Biochemist: The target is an HTH marR-type domain-containing protein.

Target sequence: MPTDDDLRFDDGEATPQRLRGQLSRLLGLTAAQTHRVAGDALGAVGAHKDHFISLAALDEFGPLSQAKLSSHTRIYTSDLVAVLARLEQDGYVSRAPDPADKRRNVVTITDRGRTRLTELDGILAVVNERILAPLEQAERAQLFDLLRRIGGSAARA

Starting minibinder: GYEELVEAAKKATPDNPEQFEAFLKEAEKTLKEGKKKGISEKAMKVIIKIFVDILQRARRAAQ

The two are predicted to dock like this:
Amino acid sequence: MPTDDDLRFDDGEATPQRLRGQLSRLLGLTAAQTHRVAGDALGAVGAHKDHFISLAALDEFGPLSQAKLSSHTRIYTSDLVAVLARLEQDGYVSRAPDPADKRRNVVTITDRGRTRLTELDGILAVVNERILAPLEQAERAQLFDLLRRIGGSAARA
Amino acid sequence: GYEELVEAAKKATPDNPEQFEAFLKEAEKTLKEGKKKGISEKAMKVIIKIFVDILQRARRAAQ
């Protein structure tokens, strides 16, 4: 007998046959489940995905203006205001005038921010493991390749 | 690290207490390594809760 979680993602006999072949529906149901699992895990430590995404971009690309951070993360600049304010309040980032243009601030990840990023990265790695548990390692690599290929094709349509 | 813990969890079953004990030892190792990296106790509890969930789901699937 399925659990309550299994009933929320039911693409078996309870689902009308015409719907079971609809790729966009299958992907949407799957994404909703993965977003729920990841969101719950991050929420348990007082975090949001945009915190992780912003810290990851700052760690990889170095100090960035808010506009460049928005470009790297695909987070709207209006949303980044609150994200960066929270990250700065918690000591995970700092802001300083851009040496090349003192009218602009550059956001830099702090040592505490790198520790936070390591925390969130560890949580999300285990979340990935939970989601991917039904798949063997070769299937996991294939899944990522297939998703990138169809996602690229759909973007050109 | 996490990969070793996942392998131990996959081998842990309610019918094999030695495999379950091996999982617990690997979980302790992972927590110790995470603590040295500065990962908070709260984050480590979330990580362990997810590993326990993986184990419980594997047990239900084996029934």
């Amino acid at each position: 007998m399925p659990t309550d979680d299994d009933l929320r993602f039911d693409d078996g006999e309870a689902t009308p046959q015409r719907l079971r072949g609809q790729l966009s529906r299958l992907l949407g149901l799957t994404a909703a489940q993965t977003h729920r699992v990841a969101g719950d895990a991050l929420g348990a430590v007082g975090a949001h995905k945009d915190h992780f995404i912003s810290l990851a971009a700052l760690d990889e690309f170095g100090p960035l203006s808010q506009a460049k951070l928005s470009s790297h993360t695909r987070i709207y600049t209006s949303d980044l205001v609150a994200v960066l304010a929270r990250l700065e309040q918690d000591g995970y980032v700092s802001r300083a005038p851009d040496p090349a243009d003192k009218r602009r601030n550059v956001v830099t990840i702090t040592d505490r921010g790198r520790t936070r990023l390591t925390e969130l990265d560890g949580i999300l790695a285990v979340v990935n493991e939970r989601i991917l548990a039904p798949l063997e390692q070769a299937e996991r690599a294939q899944l990522f390749d297939l998703l990138r290929r169809i996602g690229g094709s759909a973007a050109r349509a | 690290g996490y990969e070793e813990l996942v392998e131990a969890a996959k081998k842990a079953t309610p019918d094999n207490p030695e495999q379950f004990e091996a999982f617990l030892k690997e979980a302790e190792k992972t927590l110790k390594e995470g603590k040295k990296k500065g990962i908070s106790e709260k984050a480590m509890k979330v990580i362990i809760k997810i590993f326990v969930d993986i184990l419980q789901r594997a047990r239900r699937a084996a029934q």

Structural biologist: Every structure and every effect on binding here is a computed prediction, not a measurement.

Biochemist: The first round changes the binder's lysine 42 to glutamate and aspartate 53 to threonine, both in helix 3. Does that improve binding?

Structural biologist: The starting design has no reliable placement on the target, so neither original residue has contacts to report. And no, predicted binding gets worse. The variant cannot be placed either, leaving the cause unclear. The start remains the working design.

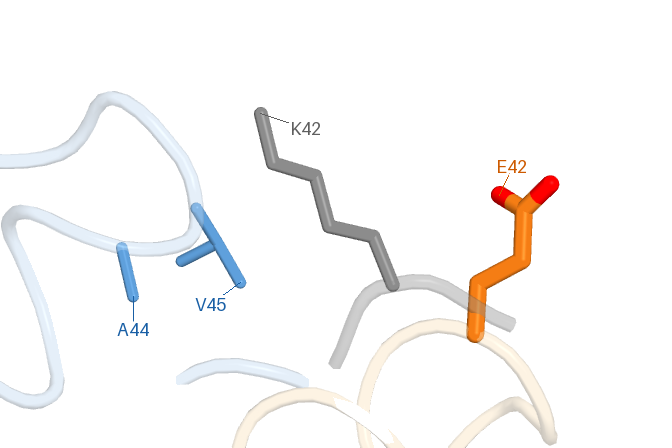
Lysine 42 to glutamate near the target's Ala44 and Val45, with the old side chain gray, the new one orange and target residues blue. Throughout, dashed lines are the polar contacts of just the one model drawn; only those that persist from model to model count as bonds in the text.

Biochemist: Is the variant with isoleucine 50 to leucine, in the same helix, worse than the working design?

Structural biologist: No, it is predicted to be about equivalent, and it is not kept. It does settle into a pose, with Leu50 against the target's Val126 and Val127, but those contacts bring no clear advantage.

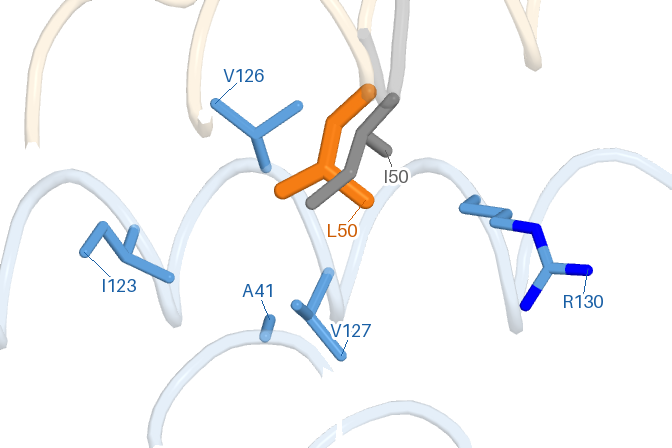
Isoleucine 50 to leucine, with the target's Ile123, Val126 and Val127.

Biochemist: Would lysine 42 to tryptophan with isoleucine 54 to tryptophan, also in helix 3, help or hurt?

Structural biologist: Hurt, by the prediction. Two large rings may be hard to accommodate, but there is no trustworthy pose before or after to show it.

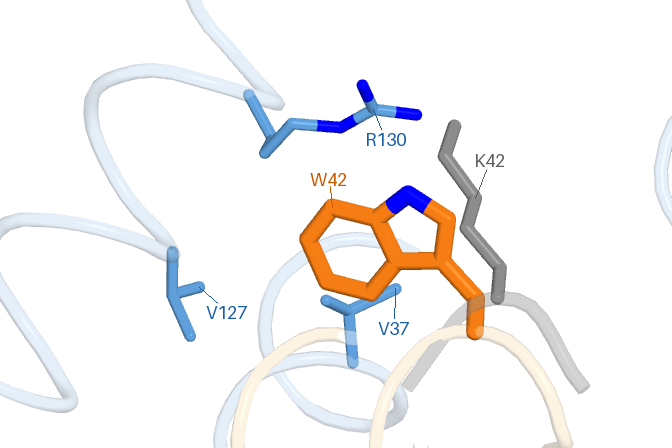
Lysine 42 to tryptophan, with the old binder laid onto the new pose near the target's Val37, Val127 and Arg130.

Biochemist: Does isoleucine 50 to methionine with isoleucine 54 to leucine improve binding?

Structural biologist: No, computed binding is worse. Both positions stay hydrophobic and the docking stays uncertain, so contacts offer no explanation.

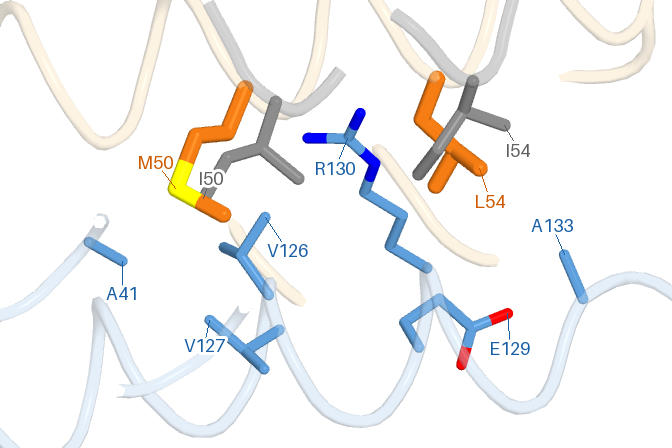
Isoleucine 50 to methionine and isoleucine 54 to leucine, with the target's Val126, Val127, Glu129 and Arg130.

Biochemist: Take isoleucine 39 to methionine, in the loop before helix 3, and isoleucine 47 to methionine, within that helix. Is this variant worse?

Structural biologist: No, it is predicted to be better, and becomes the working design. It has a defined pose, where Met39 rests on the target's Glu119 and Met47 covers the target's Gly122, Ile123 and Val126. Flexible, unbranched methionine may fit the shallow spot at that glycine better, though either substitution could be responsible.

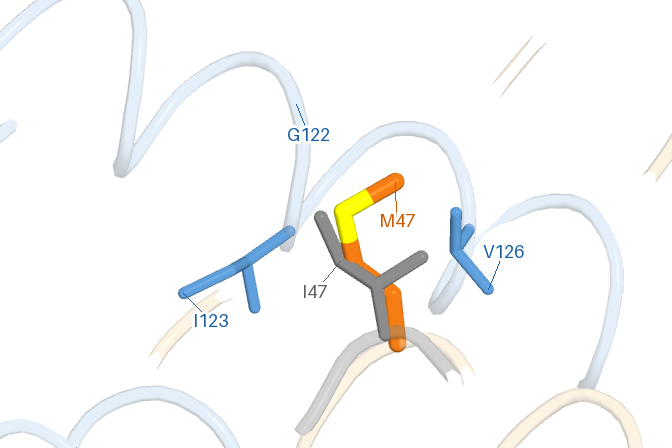
Isoleucine 47 to methionine, with the target's Gly122, Ile123 and Val126.

Biochemist: The binder's Ile54 now touches the target's Glu129 and Arg130, and its Arg57 lies against that same arginine. Would isoleucine 54 to glutamine with arginine 57 to tryptophan help or hurt?

Structural biologist: Hurt, in the model, and the pose becomes uncertain. Losing hydrophobic packing or adding bulk may outweigh any relief from separating two positive charges.

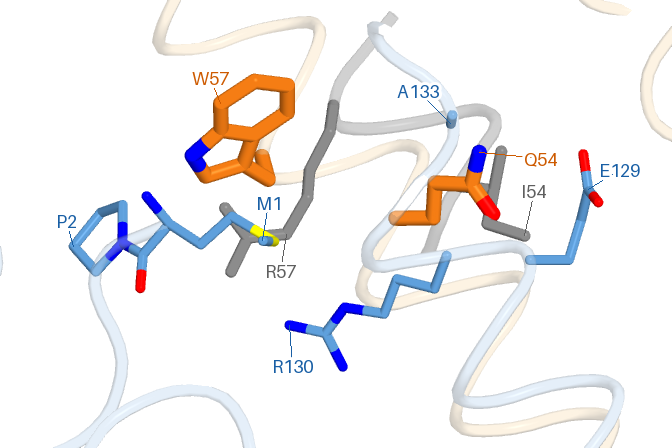
Arginine 57 to tryptophan and isoleucine 54 to glutamine, with the target's Glu129, Arg130 and Ala133.

Biochemist: Val46, in binder helix 3, touches the target's Ala41. Does valine 46 to leucine improve binding?

Structural biologist: No, it weakens predicted binding. Leu46 reaches the target's Ala41, Ala44 and Ile123, but the binder's Met47 loses its contact with Ile123. The longer side chain may gain ground at its neighbor's expense.

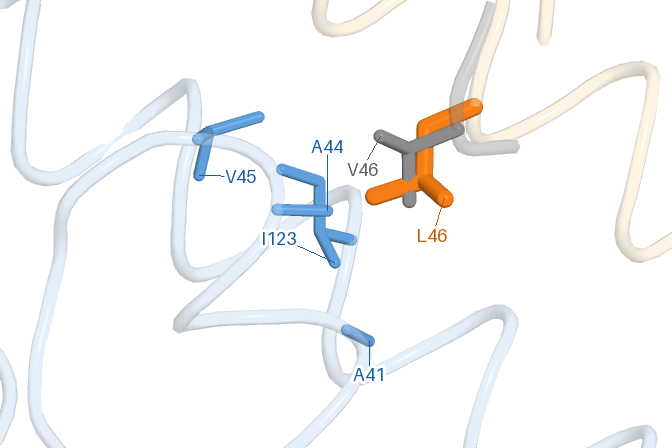
Valine 46 to leucine, with the target's Ala41, Ala44 and Ile123.

Biochemist: The binder's Met39 leans on the target's Glu119. Is the methionine 39 to aspartate variant worse?

Structural biologist: Yes, far worse in the prediction, with no dependable pose. Aspartate probably gives up the packing while bringing a negative charge next to another.

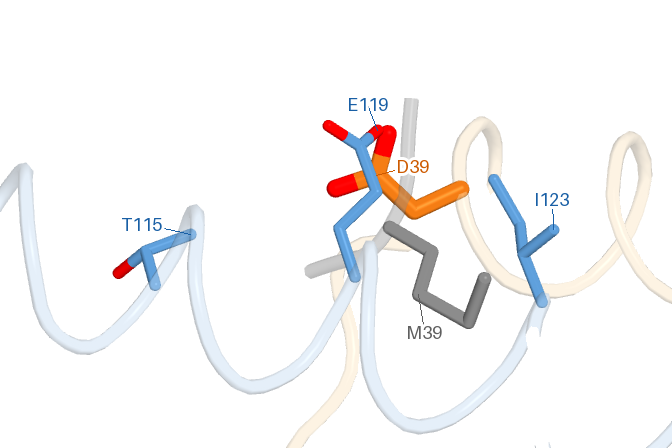
Methionine 39 to aspartate, laid onto the earlier design's pose near the target's Thr115, Glu119 and Ile123.

Biochemist: Gly38 in the binder's loop grazes the target's Thr115, and Ala43 in helix 3 meets the target's Glu119 and Ile123. Would glycine 38 to threonine with alanine 43 to methionine help or hurt?

Structural biologist: It is predicted to hurt badly, and the placement is lost. The loop may need glycine's backbone freedom, or methionine may overfill alanine's space.

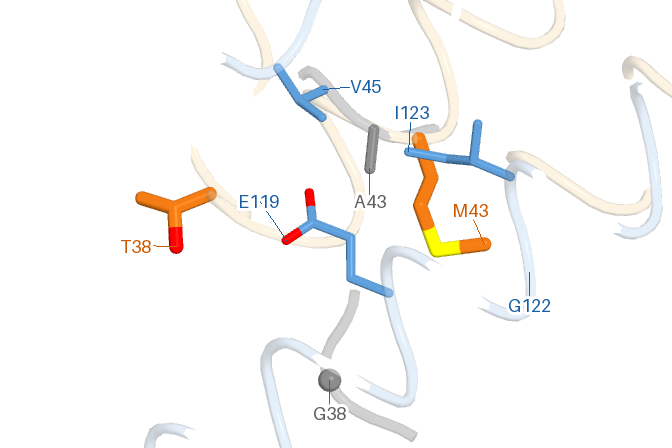
Alanine 43 to methionine and glycine 38 to threonine, with the target's Val45, Glu119 and Ile123.

Biochemist: Returning to that alanine, and to the arginine beside the target's Arg130, does alanine 43 to arginine with arginine 57 to aspartate improve binding?

Structural biologist: No, modelled binding is worse. The binder adopts a different pose, with salt bridges from Arg43 to the target's Glu119 and from Asp57 to the target's Arg36. Arg43 also approaches the target's Arg116, so repulsion and rearrangement may cost more than the bridges return.

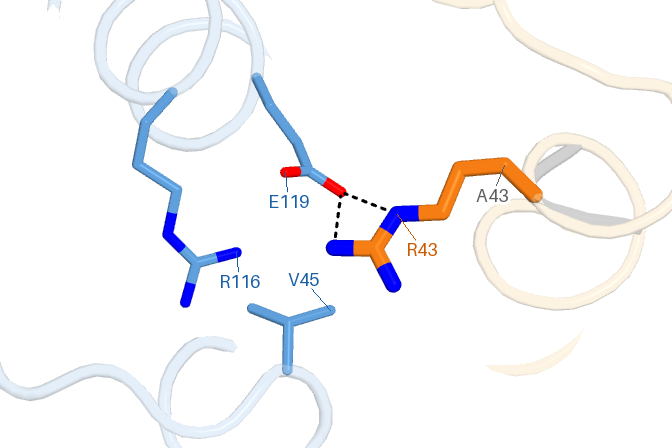
Alanine 43 to arginine, with the old binder laid onto the new pose near the target's Arg116 and Glu119.

Biochemist: The binder's loop residue Ser40 hydrogen-bonds to the target's Glu119 through backbone and side chain, while its Lys42 lies on the target's Val45. Is the variant with serine 40 to histidine and lysine 42 to leucine worse?

Structural biologist: Yes, it is computed to be much worse, with no convincing pose. Histidine probably cannot reproduce serine's compact hydrogen bonding, although the leucine may contribute.

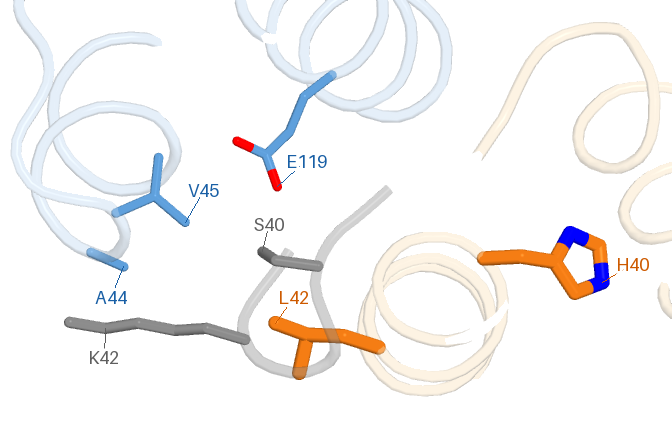
Lysine 42 to leucine and serine 40 to histidine, laid onto the earlier design's pose near the target's Val45 and Glu119.

Biochemist: The binder's Asp53 forms a salt bridge with the target's Arg130, which the binder's Ile54 also touches. Would aspartate 53 to leucine with isoleucine 54 to lysine help or hurt?

Structural biologist: Hurt greatly, the prediction says, and the docking becomes unreliable. Removing a negative charge and adding a positive one likely makes a poor partner for that arginine.

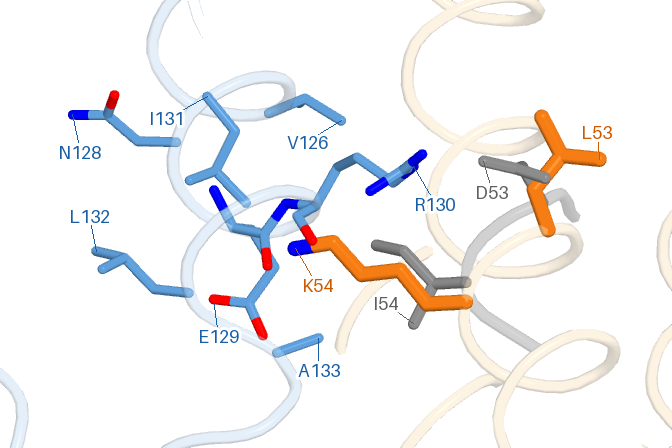
Isoleucine 54 to lysine and aspartate 53 to leucine, laid onto the earlier design's pose near the target's Glu129 and Arg130.

Biochemist: Does aspartate 53 to alanine alone improve binding?

Structural biologist: No, expected binding is worse, again without a settled pose. This isolates the aspartate and suggests that its bridge to the target's Arg130 helps anchor the binder.

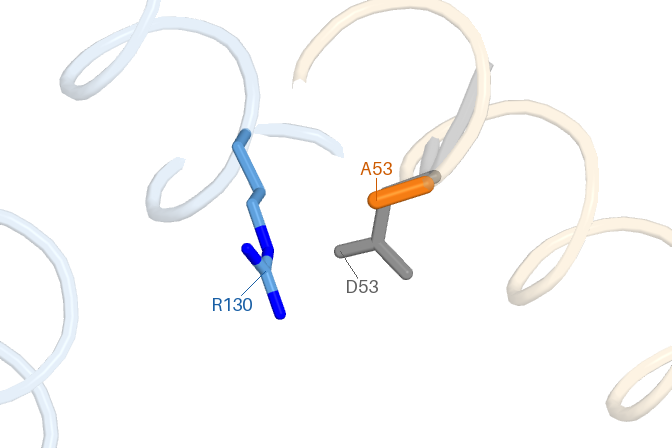
Aspartate 53 to alanine, with the target's Arg130.

Biochemist: The binder's Ile50 contacts the target's Val126 and Arg130, and its Arg57 still sits by that positive charge. Is the variant with isoleucine 50 to leucine and arginine 57 to aspartate worse?

Structural biologist: No, it is predicted to be better, and both substitutions join the working design. Leu50 nestles against the target's Val126 and Val127, and Asp57 forms a salt bridge with Arg130. The binder's Val46 also gains the target's Ile123, though its Arg60 now lies near Arg130.

Turning repulsion into attraction is a plausible reason, but neither substitution earns sole credit. The leucine was neutral in the starting design, and the aspartate fared worse alongside Arg43 in another pose, so context seems to matter.

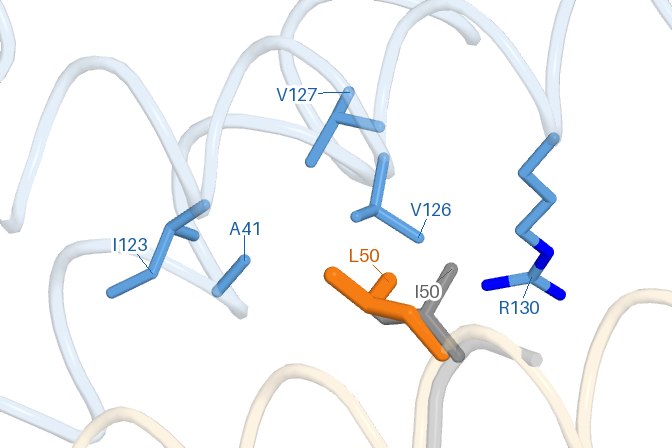
Isoleucine 50 to leucine, with the target's Val126, Val127 and Arg130.

Biochemist: With the binder's Lys42 on the target's Val45, and its Val46 on the target's Ala41 and Ile123, would lysine 42 to tyrosine plus valine 46 to phenylalanine help or hurt?

Structural biologist: Hurt, by a large predicted margin, leaving no clear pose. Crowding at position 46 would fit the earlier leucine result there, but the tyrosine could also be at fault.

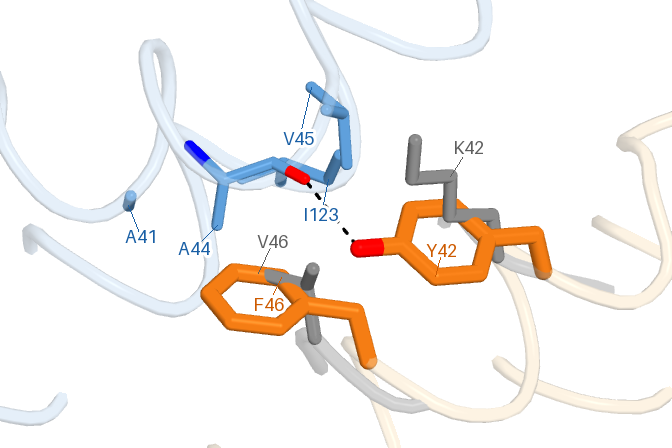
Valine 46 to phenylalanine and lysine 42 to tyrosine, with the target's Ala41, Val45 and Ile123.

Biochemist: Consider that lysine again, and the loop glycine skimming the target's Thr115. Does glycine 38 to serine with lysine 42 to glutamine improve binding?

Structural biologist: No, predicted binding is far worse. Yet Ser38 still brushes Thr115, and Gln42 keeps the target's Val45 while adding a hydrogen bond to the backbone of the target's Ala44. The contacts don't explain the drop; lost loop flexibility or lost charge might.

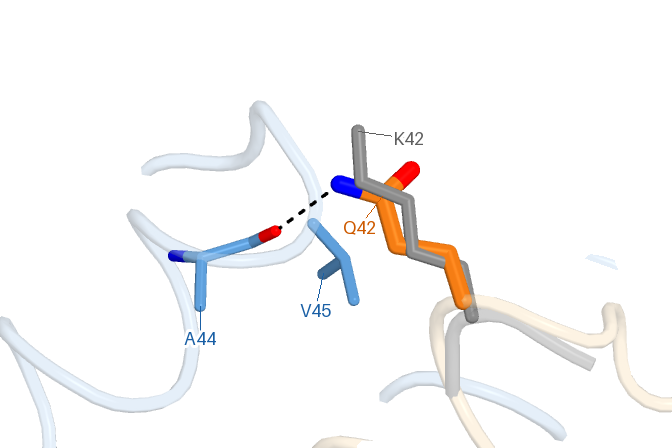
Lysine 42 to glutamine, with the target's Ala44 and Val45.

Biochemist: The binder's Lys45, in helix 3, makes no consistent contact with the target. Is the lysine 45 to leucine variant worse?

Structural biologist: No, it is predicted to be far better, and becomes the working design. Leu45 has no lasting target contact either. Elsewhere, the binder's Met39 gains the target's Thr118, and its Ala43 loses the target's Ile123. The benefit is presumably indirect, perhaps from a steadier helix, but the contacts don't establish that.

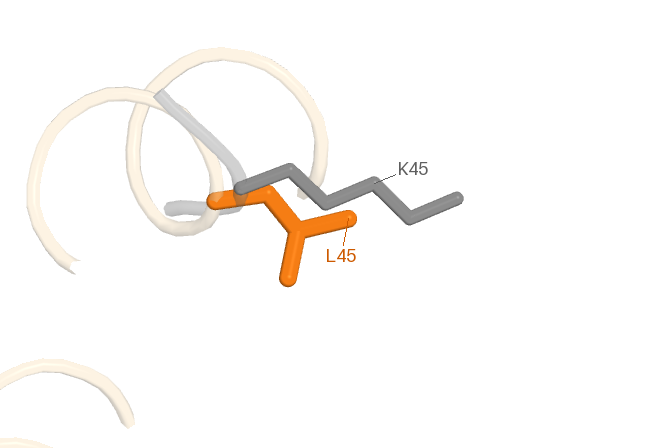
Lysine 45 to leucine, with no target residue close enough to be drawn.

Biochemist: The binder's Met47 covers the target's Gly122, Ile123 and Val126, and its Leu50 meets the target's Val126 and Val127. Would methionine 47 to leucine with leucine 50 to tyrosine help or hurt?

Structural biologist: Hurt severely, according to the prediction, and the binder can no longer be placed with confidence. Branching at 47 or a large, polar-tipped ring at 50 may spoil the fit to this hydrophobic patch.

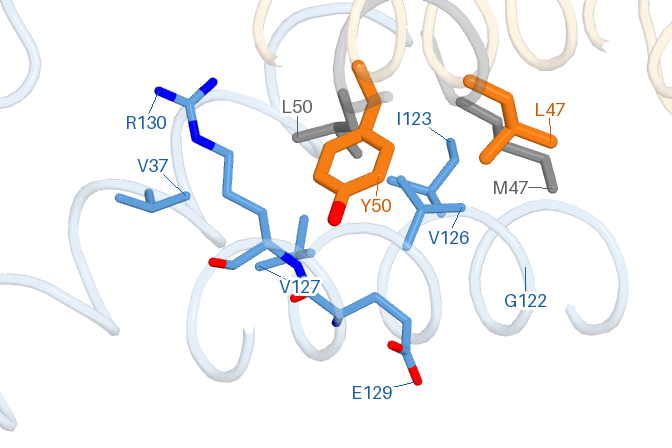
Leucine 50 to tyrosine and methionine 47 to leucine, with the target's Gly122, Ile123, Val126 and Val127.

Biochemist: Which design ranks best overall?

Structural biologist: The one carrying isoleucine 39 to methionine, lysine 45 to leucine, isoleucine 47 to methionine, isoleucine 50 to leucine and arginine 57 to aspartate. Its predicted binding is far better than the start's, and its interface is modelled with confidence.

Its sequence: GYEELVEAAKKATPDNPEQFEAFLKEAEKTLKEGKKKGMSEKAMLVMIKLFVDILQDARRAAQ

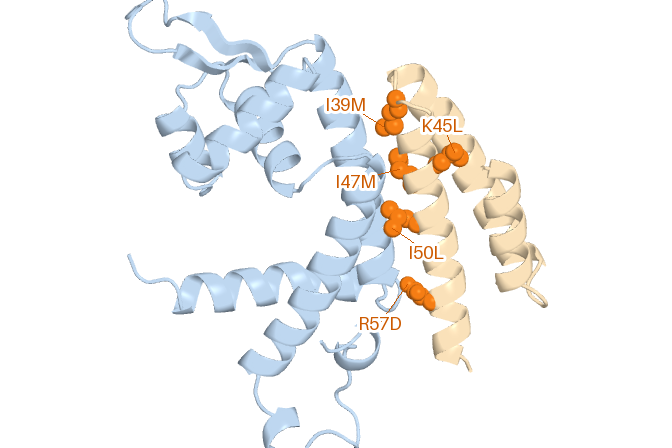
The whole final complex, with the target pale blue, the binder pale orange and side chains that differ from the start as orange spheres.

Biochemist: So what does this target want from a binder?

Structural biologist: The predictions favor an interface carried by binder helix 3 and the loop before it. At its center are medium-sized hydrophobic side chains, Met47 and Leu50, over the target's helical patch of Gly122, Ile123, Val126 and Val127, with the binder's Phe51 also on Val126. Alongside, the binder's compact Val46 meets the target's Ala41 and Ile123, and its Lys42 lies on the target's Val45.

Polar contacts flank that center. At one end, the target's Glu119 takes hydrogen bonds from the binder's small Ser40 and packing from its Met39 and Ala43. At the other, the target's Arg130 favors acidic partners at binder positions 53 and 57, with hydrophobic Ile54 beside them. Away from direct contact, leucine is strongly preferred to lysine at binder position 45.

The predictions argue against aspartate at binder position 39, removing Asp53 and enlarging Val46. Variants replacing the binder's Gly38, Ser40, Lys42, Ala43 or Ile54, or introducing aromatic rings along helix 3, also rank lower, though only as paired substitutions, so individual blame is uncertain. Extra contacts alone are no assurance of better predicted binding.